The target was an Asp23/Gls24 family envelope stress response protein from Bacillota.

Target sequence: MLNKNKFKNGSVKISNDIVNKIAGTSALEVEGVSALIGTMGEKITNPKKGVMKATEVEIGRDYVIVSINLVLDSESKIPETTKSVQNKVKSDIENMTGLSVSQVNINVVGIDYN

Starting nanobody (VHH), numbered sequentially along the chain: EVQLVESGGGLVQPGGSLRLSCAASGFTISDYVMAWFRQAPGKEREFVAESILPGFLEYGASVVGRFTMSRDDSKNTVYLQMNSLRAEDTAVYYCAAVPVSEGSDDYSYWGQGTLVTVSS

The two are predicted to dock like this:
Amino acid sequence: MLNKNKFKNGSVKISNDIVNKIAGTSALEVEGVSALIGTMGEKITNPKKGVMKATEVEIGRDYVIVSINLVLDSESKIPETTKSVQNKVKSDIENMTGLSVSQVNINVVGIDYN
Amino acid sequence: EVQLVESGGGLVQPGGSLRLSCAASGFTISDYVMAWFRQAPGKEREFVAESILPGFLEYGASVVGRFTMSRDDSKNTVYLQMNSLRAEDTAVYYCAAVPVSEGSDDYSYWGQGTLVTVSS
């Protein structure tokens, strides 16, 4: 089992790319999420391609802040789906790294009607 | 000195199974992204599997559902369980590693490989 205290205590640094990959992959796994929108406007639907560029992560001494732009499918209820994304992303980062996630900021930038 | 040593390759019939091991020395795998790649004769090296962190595993499309990667940090070793083997799985299999501080796209260390041949 990974000793997660090493990231929390700062004994071993974890790259922002790895945390971004966790966040984006987790968000895409939530039912109702159609895509993520990257910083250059790219639509990201595959967790193995470009997902590290779909999220923004700030890793501080005592906190992680994640920001995500979502496209939801047309049958999604925005409050329920965004809450599910927040919970999944926070839980996965904390379980995998031991870091404390202070905020997961969700912006629903579109609805996919087909 | 940093080393990755693969083992467990051999000749196996189609539909069979093999388990590959990669023993690491000179570093602790718990701080590293660990991966398996393979290269068939005349082809480019192909991603097979990676363990980014314990519990965060990714697989290549050609092997998903058939291969399982695992790691045992206490033995400083990673494994690749290969089931339902096919002729196209014939390749030299390589273990690779990169520190989690650097990310998962450019592996720093590579083993010498172990040959898997799937043939009747």
């Amino acid at each position: 089992m990974l000793n997660k205290n090493k990231f929390k205590n700062g004994s071993v640094k974890i790259s922002n790319d790895i945390v971004n990959k966790i966040a984006g992959t987790s968000a895409l796994e939530v039912e109702g999420v159609s895509a993520l929108i990257g910083t250059m406007g790219e639509k990201i639907t595959n967790p193995k391609k470009g997902v590290m560029k779909a999220t923004e992560v700030e890793i501080g001494r005592d906190y992680v802040i994640v920001s995500i732009n979502l496209v939801l499918d047309s049958e999604s209820k925005i409050p329920e789906t965004t809450k599910s994304v927040q919970n999944k992303v926070k839980s996965d980062i904390e379980n995998m790294t031991g870091l404390s996630v202070s905020q997961v900021n969700i912006n629903v930038v579109g609805i996919d009607y087909n | 000195e940093v080393q990755l040593v693969e083992s467990g390759g051999g000749l196996v019939q189609p539909g069979g199974s093999l388990r590959l091991s990669c023993a690491a020395s000179g570093f602790t795998i718990s701080d590293y992204v660990m991966a398996w790649f393979r290269q068939a004769p005349g082809k480019e090296r192909e991603f097979v599997a990676e363990s980014i962190l314990p519990g965060f595993l990714e697989y290549g499309a050609s092997v998903v559902g058939r291969f399982t990667m695992s790691r045992d940090d206490s033995k400083n070793t990673v494994y690749l369980q290969m089931n339902s083997l096919r002729a196209e799985d014939t390749a030299v299999y390589y273990c690779a590693a990169v520190p989690v501080s650097e990310g998962s796209d450019d592996y720093s260390y590579w083993g010498q490989g172990t040959l898997v041949t799937v043939s009747s």

All structures and binding changes described here came from computational prediction rather than experiment.

## Mutant 1: I52L

I52L, in CDR2 of the binder, caused a large predicted loss relative to the parent, the best design so far. The original Ile52 lay against Ile18 and Lys21 on a target helix, whereas the mutant could not be placed reliably on the target. Leucine is similar in size and hydrophobicity, and the contacts did not explain so severe a result. The starting design remained the parent.

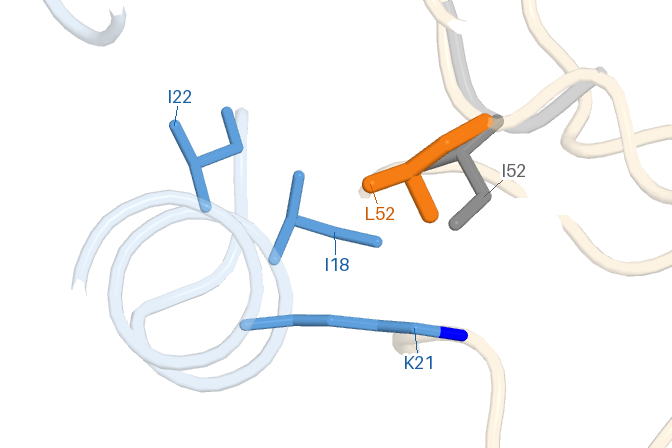
I52L near target Ile18, Lys21 and Ile22, with the old side chain gray, the new one orange and target residues blue. Here and below, any dashes link polar atoms that lie close in one sampled model; the description keeps to bonds found in a majority of the models.

## Mutant 2: S104A+D105Y

Predicted affinity was much lower for the CDR3 mutant S104A+D105Y, which was discarded. In the parent, Ser104 only grazed target Lys21, and Asp105 only grazed target Met52. The pair removed a hydroxyl and a charge while adding a bulky ring, and no dependable complex emerged. Neither substitution could be blamed individually.

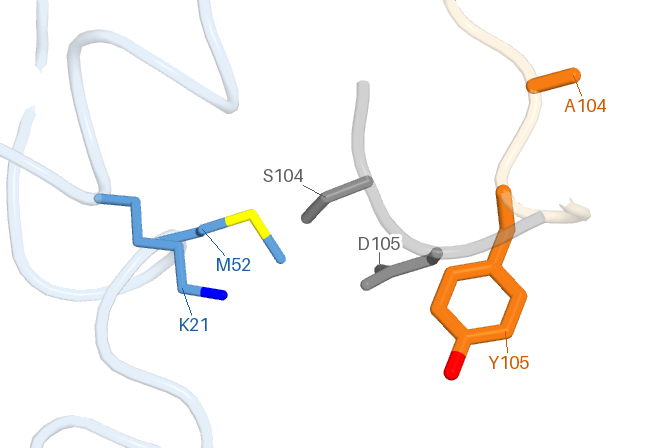
S104A+D105Y laid onto the parent's pose, with target Lys21 and Met52.

## Mutant 3: G55D

G55D outperformed the parent in silico and was carried forward. Gly55, in CDR2, had made only marginal contact with target Met96. The aspartate rested against that methionine and formed a salt bridge with target Lys4. A short acidic side chain plausibly suited this spot because it added contact surface close to the target's lysine-rich N-terminal segment.

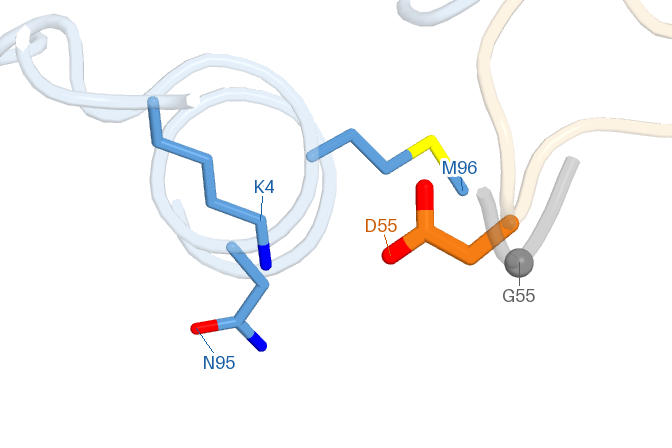
G55D with target Lys4, Asn95 and Met96.

## Mutant 4: D55I+S101D

D55I+S101D was far inferior by the score and was dropped. Its binding mode was uncertain. Isoleucine could not reproduce the salt bridge from Asp55 to target Lys4. In CDR3, Ser101 had lain against target Lys13 and shared a backbone hydrogen bond with it. An aspartate there might seem complementary to the lysine, but its effect could not be separated from the change at position 55.

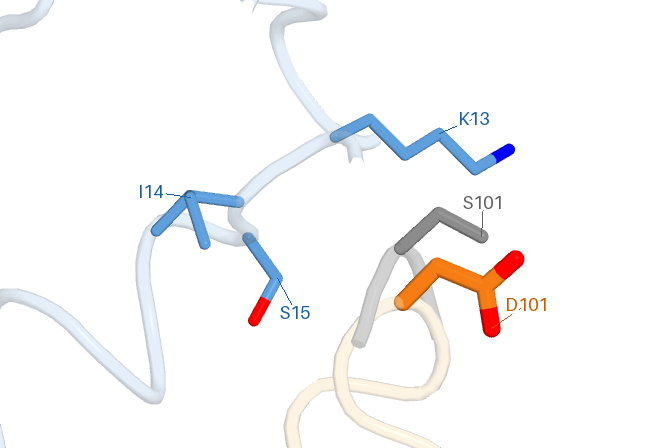
S101D with target Lys13, Ile14 and Ser15.

## Mutant 5: D55V

On its own, D55V gave a large predicted loss, so the parent kept Asp55. The aspartate's contacts with target Lys4 and Met96 gave way to a poorly defined complex. Loss of charge was an incomplete explanation, since uncharged glycine had supported a pose. Glycine and aspartate both accommodate tight turns, and the β-branched valine may have strained CDR2.

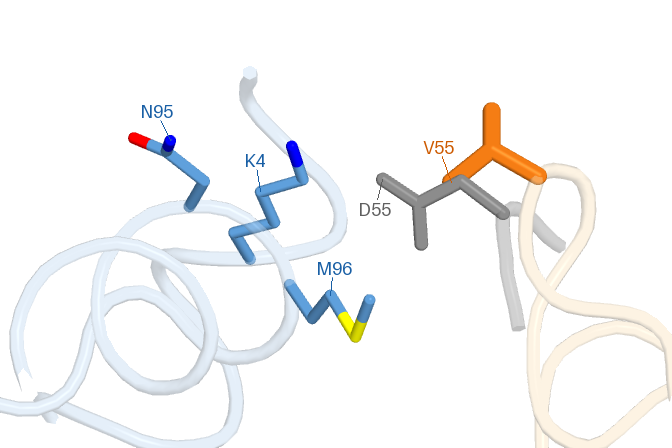
D55V laid onto the parent's pose, with target Lys4, Asn95 and Met96.

## Mutant 6: F56H

The CDR2 substitution F56H underperformed badly in silico and was not retained. Phe56 had covered a helical surface formed by target Lys21, Ile22, Thr25 and Met96. With histidine, the prediction did not settle on a credible arrangement. The smaller, more polar ring was probably a poor match for this largely nonpolar patch.

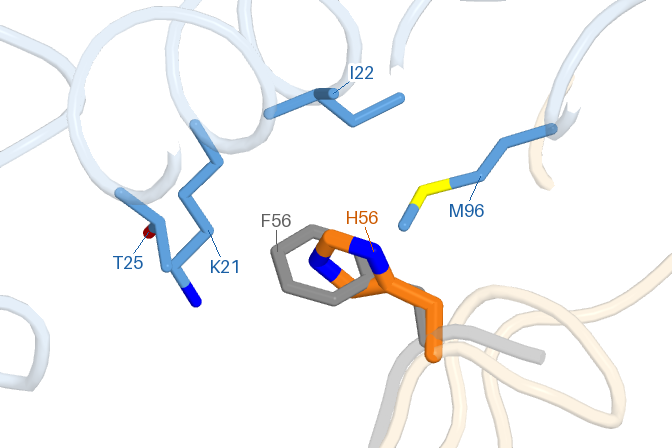
F56H laid onto the parent's pose, with target Lys21, Ile22, Thr25 and Met96.

## Mutant 7: I52L

Repeated on the parent carrying Asp55, I52L left predicted affinity essentially unchanged and was not adopted. Leu52 met target Ile18 and Lys21 just as isoleucine had, and neighboring binder Leu53 gained contact with Ile18. The contrast with the first mutant suggested that the effect depended on background, perhaps because the G55D design held its pose more robustly.

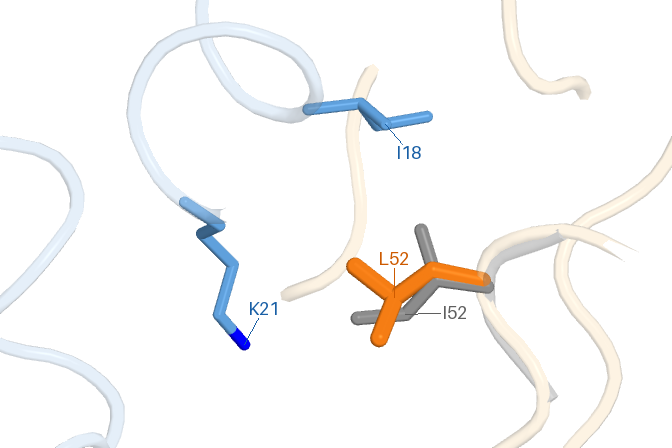
I52L with target Ile18 and Lys21.

## Mutant 8: D105E

D105E was level with the parent by the score, and Asp105 stayed. In this parent, the CDR3 aspartate lay against target Met52, which the longer glutamate merely brushed. Binder Asp55 also lost its contact with target Met96. The charge was conserved, and neither methionine contact appeared to contribute much.

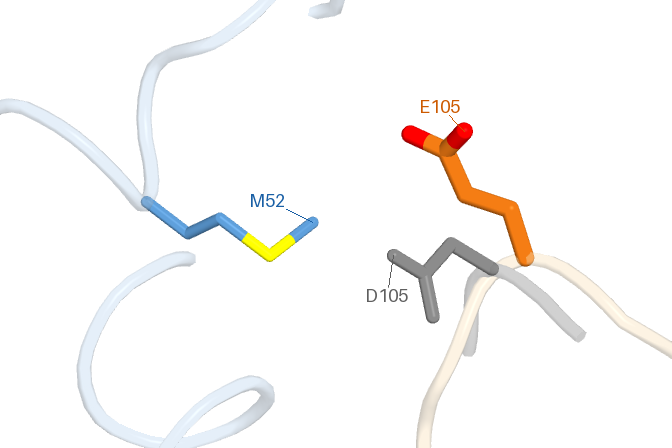
D105E with target Met52.

## Mutant 9: L53D+D55T

A large predicted loss followed L53D+D55T, and both CDR2 substitutions were discarded. Leu53 had nestled among target Phe7, Ile14 and Met96, while Asp55 reached Lys4 and Met96. The mutant had no convincing placement. Burying a carboxylate among nonpolar groups is costly, and threonine put another β-branched residue at position 55. Either change could have been responsible.

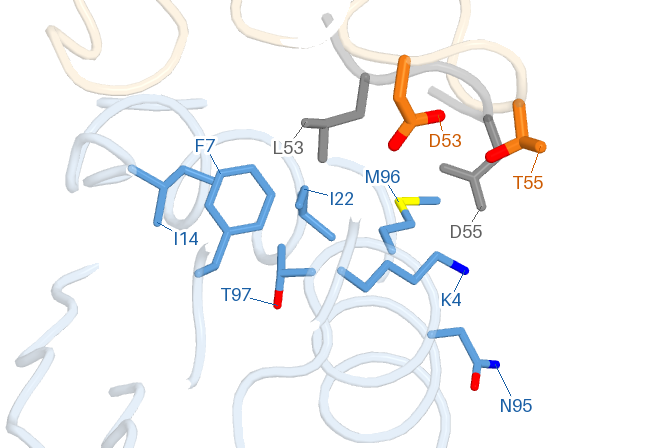
L53D+D55T laid onto the parent's pose, with target Lys4, Phe7, Ile14, Ile22, Asn95, Met96 and Thr97.

## Mutant 10: L53F

Predicted affinity was lower with L53F, so leucine was kept. The phenylalanine preserved contact with target Phe7 and Met96, lost Ile14, and reached Ile18 and Thr97. Elsewhere, binder Asp55 lost both its salt bridge to target Lys4 and its contact with Met96, and binder Val100 no longer lay against target Ile18. The ring apparently matched the site's hydrophobicity but was bulky enough to disturb its neighbors.

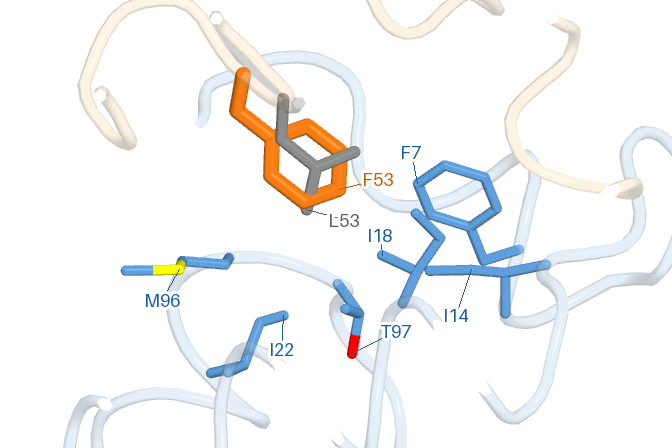
L53F with target Phe7, Ile14, Ile18, Ile22, Met96 and Thr97.

## Mutant 11: V100H

V100H was markedly inferior by the score and went no further. Val100, in CDR3, had fitted against target Phe7 and Ile18 while making a backbone hydrogen bond with target Ser15. No trustworthy complex was obtained with histidine. A larger, polar side chain probably fitted poorly against the two hydrophobic residues and may also have displaced the backbone.

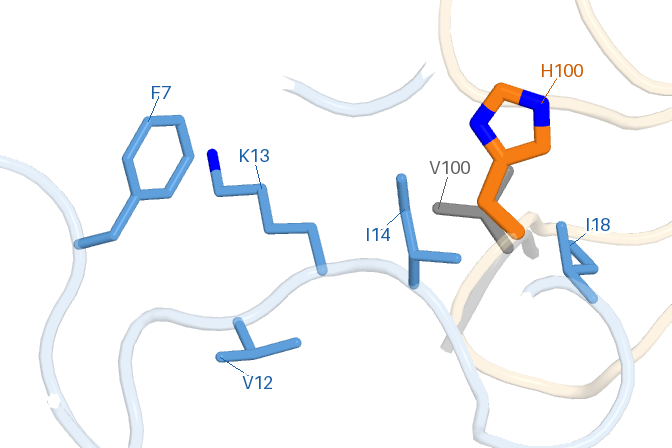
V100H with target Phe7, Val12, Lys13, Ile14 and Ile18.

## Mutant 12: E50L

With E50L, predicted affinity fell sharply, and the parent was unchanged. Glu50, at the start of CDR2, had formed a salt bridge with target Lys21, and the mutant's orientation on the target was unresolved. Leucine offered no partner for the lysine's charge. It might also have disturbed the surrounding binder residues, so the loss could not be assigned to the salt bridge alone.

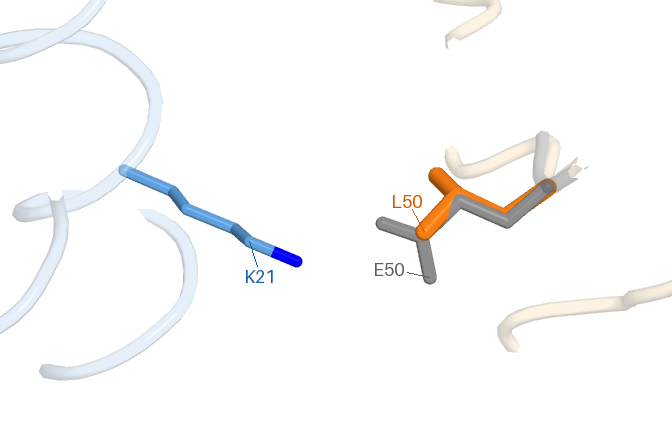
E50L laid onto the parent's pose, with target Lys21.

## Mutant 13: V98L+G103H

The CDR3 pair V98L+G103H performed far below the parent in silico and was set aside. Val98 had made no consistent target contact, and Gly103 had only skimmed target Ser15 and Ile18. The mutant's pose was unreliable. Leucine could have altered the loop's internal packing, or histidine could have suited the target surface poorly, but the two effects were not separable.

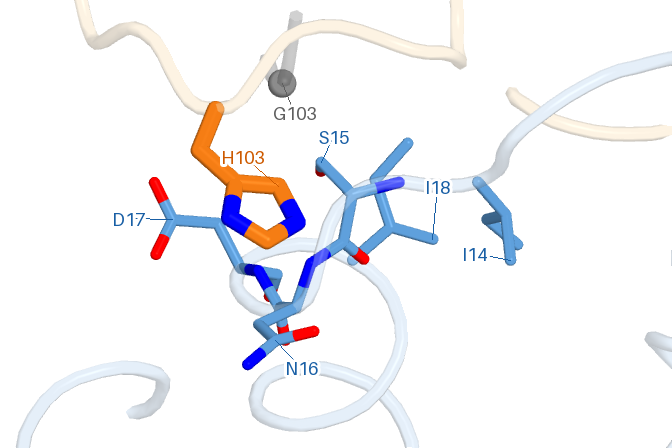
G103H laid onto the parent's pose, with target Ile14, Ser15, Asn16, Asp17 and Ile18.

## Mutant 14: D55P

D55P produced a large predicted loss and was not kept. It removed the side chain that had engaged target Lys4 and Met96, and no well-defined complex remained. Proline restricts the backbone and lacks an amide hydrogen. Together with the valine result, this suggested that CDR2 needed a conformation at position 55 more accessible to glycine and aspartate.

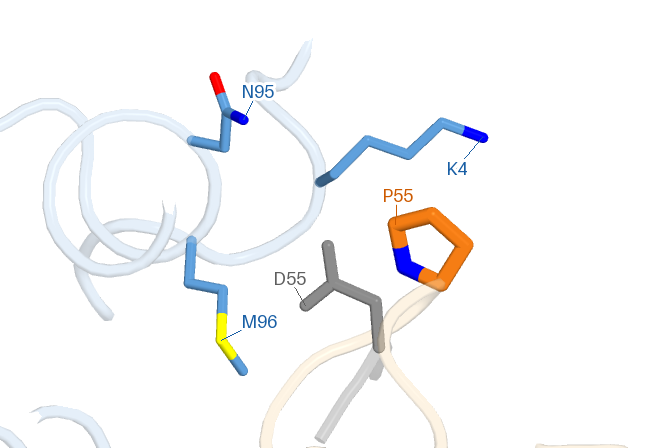
D55P with target Lys4, Asn95 and Met96.

## Mutant 15: L53I

Although conservative, L53I gave much lower predicted affinity, and the parent retained Leu53. The leucine had sat among target Phe7, Ile14 and Met96, but its isomer yielded no dependable binding geometry. Branching closer to the backbone may have changed the side chain's reach or the loop's shape. As with phenylalanine, hydrophobicity alone appeared insufficient.

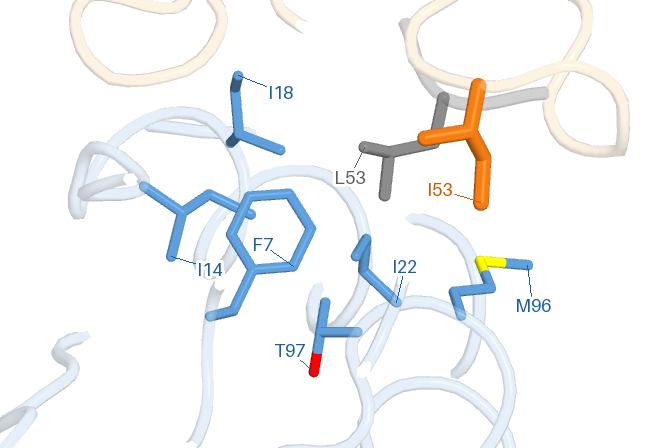
L53I laid onto the parent's pose, with target Phe7, Ile14, Ile18, Ile22, Met96 and Thr97.

## Mutant 16: G103Y

G103Y brought a predicted gain and became the new parent. Where the CDR3 glycine had scarcely reached target Ser15 and Ile18, tyrosine lay against Asp17, Ile18, Lys21 and Met52 and made a hydrogen bond to Ser15 involving the backbone. Binder Leu53 also gained contact with target Ile18. The ring apparently covered unused surface along the helix, outweighing the loss of two contacts: the salt bridge from binder Glu50 to target Lys21, and the packing of binder Asp105 against target Met52.

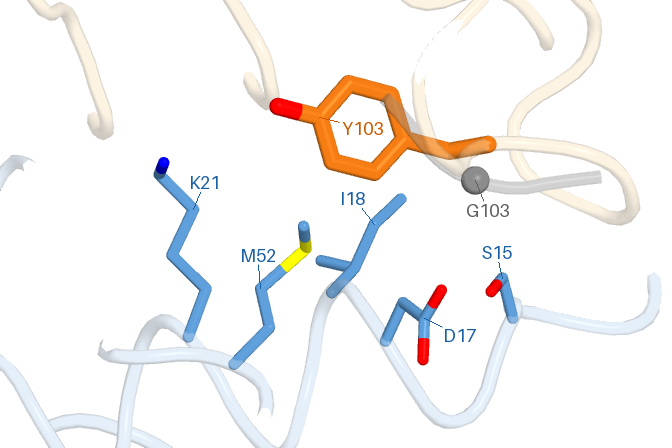
G103Y with target Ser15, Asp17, Ile18, Lys21 and Met52.

## Mutant 17: I52L+D105G

I52L+D105G was superior by the score, and both substitutions were carried forward. Leu52 kept isoleucine's contacts with target Ile18 and Lys21, and Gly105 remained as peripheral to target Met52 as the aspartate had been. The salt bridge between binder Glu50 and target Lys21 returned. A subtle adjustment of CDR2 or greater freedom in CDR3 might have helped, but neither substitution was tested alone on this parent, so the gain belonged to the pair.

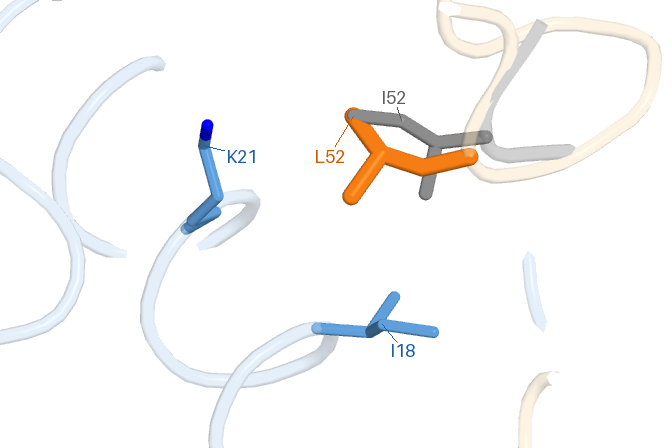
I52L with target Ile18 and Lys21.

## Mutant 18: S108A

S108A made no appreciable difference to predicted affinity, and the serine was left in place. Neither residue at this position near the end of CDR3 made sustained contact with the target, consistent with a hydroxyl that contributed little to the interface.

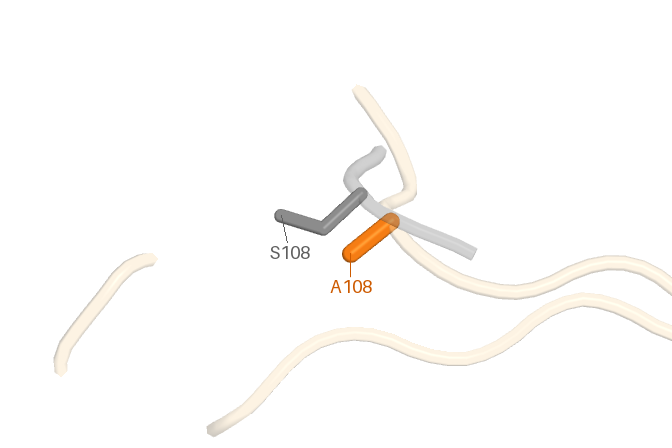
S108A, with no target residue close enough to be drawn.

## Mutant 19: Y103H

Y103H underperformed the parent by a wide margin in silico and was not adopted. In this parent, Tyr103 lay against target Ile18 and Lys21 and was hydrogen-bonded to Ser15 and Lys21. The histidine mutant could not be positioned with confidence. Histidine lacks tyrosine's reach and hydroxyl, but glycine had supported a pose without either. The polar imidazole may therefore have been unfavorable in itself beside Ile18 and Lys21, consistent with the earlier mutant containing G103H.

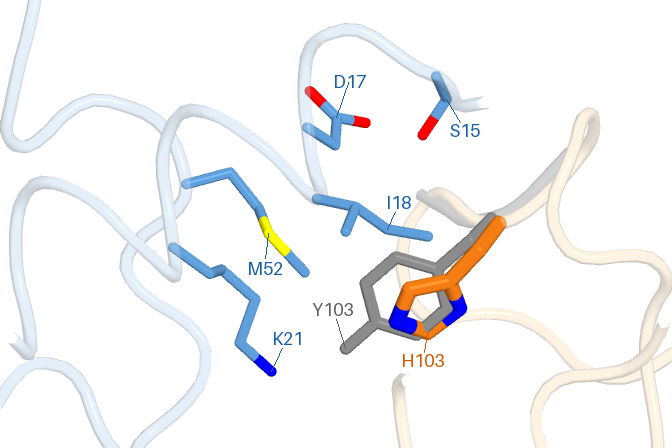
Y103H with target Ser15, Asp17, Ile18, Lys21 and Met52.

## Final design and target preferences

The best design overall was mutant 17, which carried I52L+G55D+G103Y+D105G relative to the starting nanobody. Its predicted affinity was much higher than that of the start, although the modelled interface was only moderately confident.

Final sequence: EVQLVESGGGLVQPGGSLRLSCAASGFTISDYVMAWFRQAPGKEREFVAESLLPDFLEYGASVVGRFTMSRDDSKNTVYLQMNSLRAEDTAVYYCAAVPVSEYSGDYSYWGQGTLVTVSS

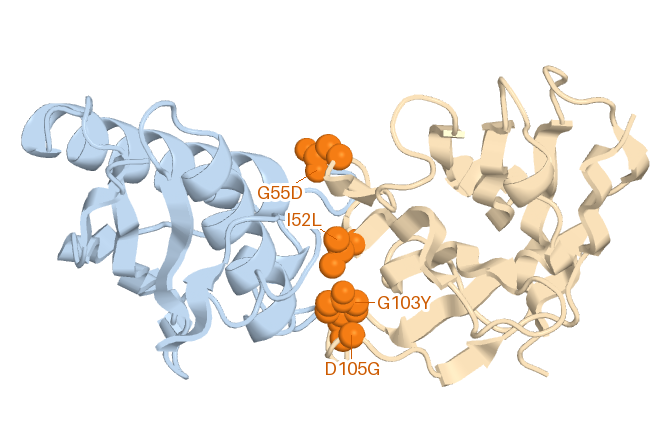
The whole final complex, with the target pale blue, the binder pale orange and the side chains that differ from the start as orange spheres.

The predictions favored closely fitted hydrophobic side chains over the target surface formed by Phe7, Ile14, Ile18, Ile22 and Met96. On the binder, this meant leucine at 53, phenylalanine at 56 and valine at 100, with leucine or isoleucine at 52 depending on background. Tyrosine at 103 extended the coverage along target Ile18 and Lys21 and added hydrogen bonds.

Acidic residues and backbone hydrogen bonds surrounded this core. Binder Glu50 and Glu58 paired with target Lys21, while Asp31 and the backbone of Ser30 engaged target Lys6, although only Glu50 among these was varied. The backbones of binder Val100 and Ser101 bonded to target Ser15 and Lys13, respectively. Aspartate was preferred at binder position 55, where it still touched target Met96 in the final model. Its salt bridge to Lys4 was no longer present, so that pairing appeared dispensable.

The predictions disfavored histidine at binder positions 56, 100 and 103, leucine at 50, valine or proline at 55, and even hydrophobic alternatives to Leu53. Small changes at the peripheral positions 105 and 108 were tolerated. Overall, the modelled target favored a snug nonpolar core, a tyrosine extending it along the helix, and carboxylates within reach of its lysines.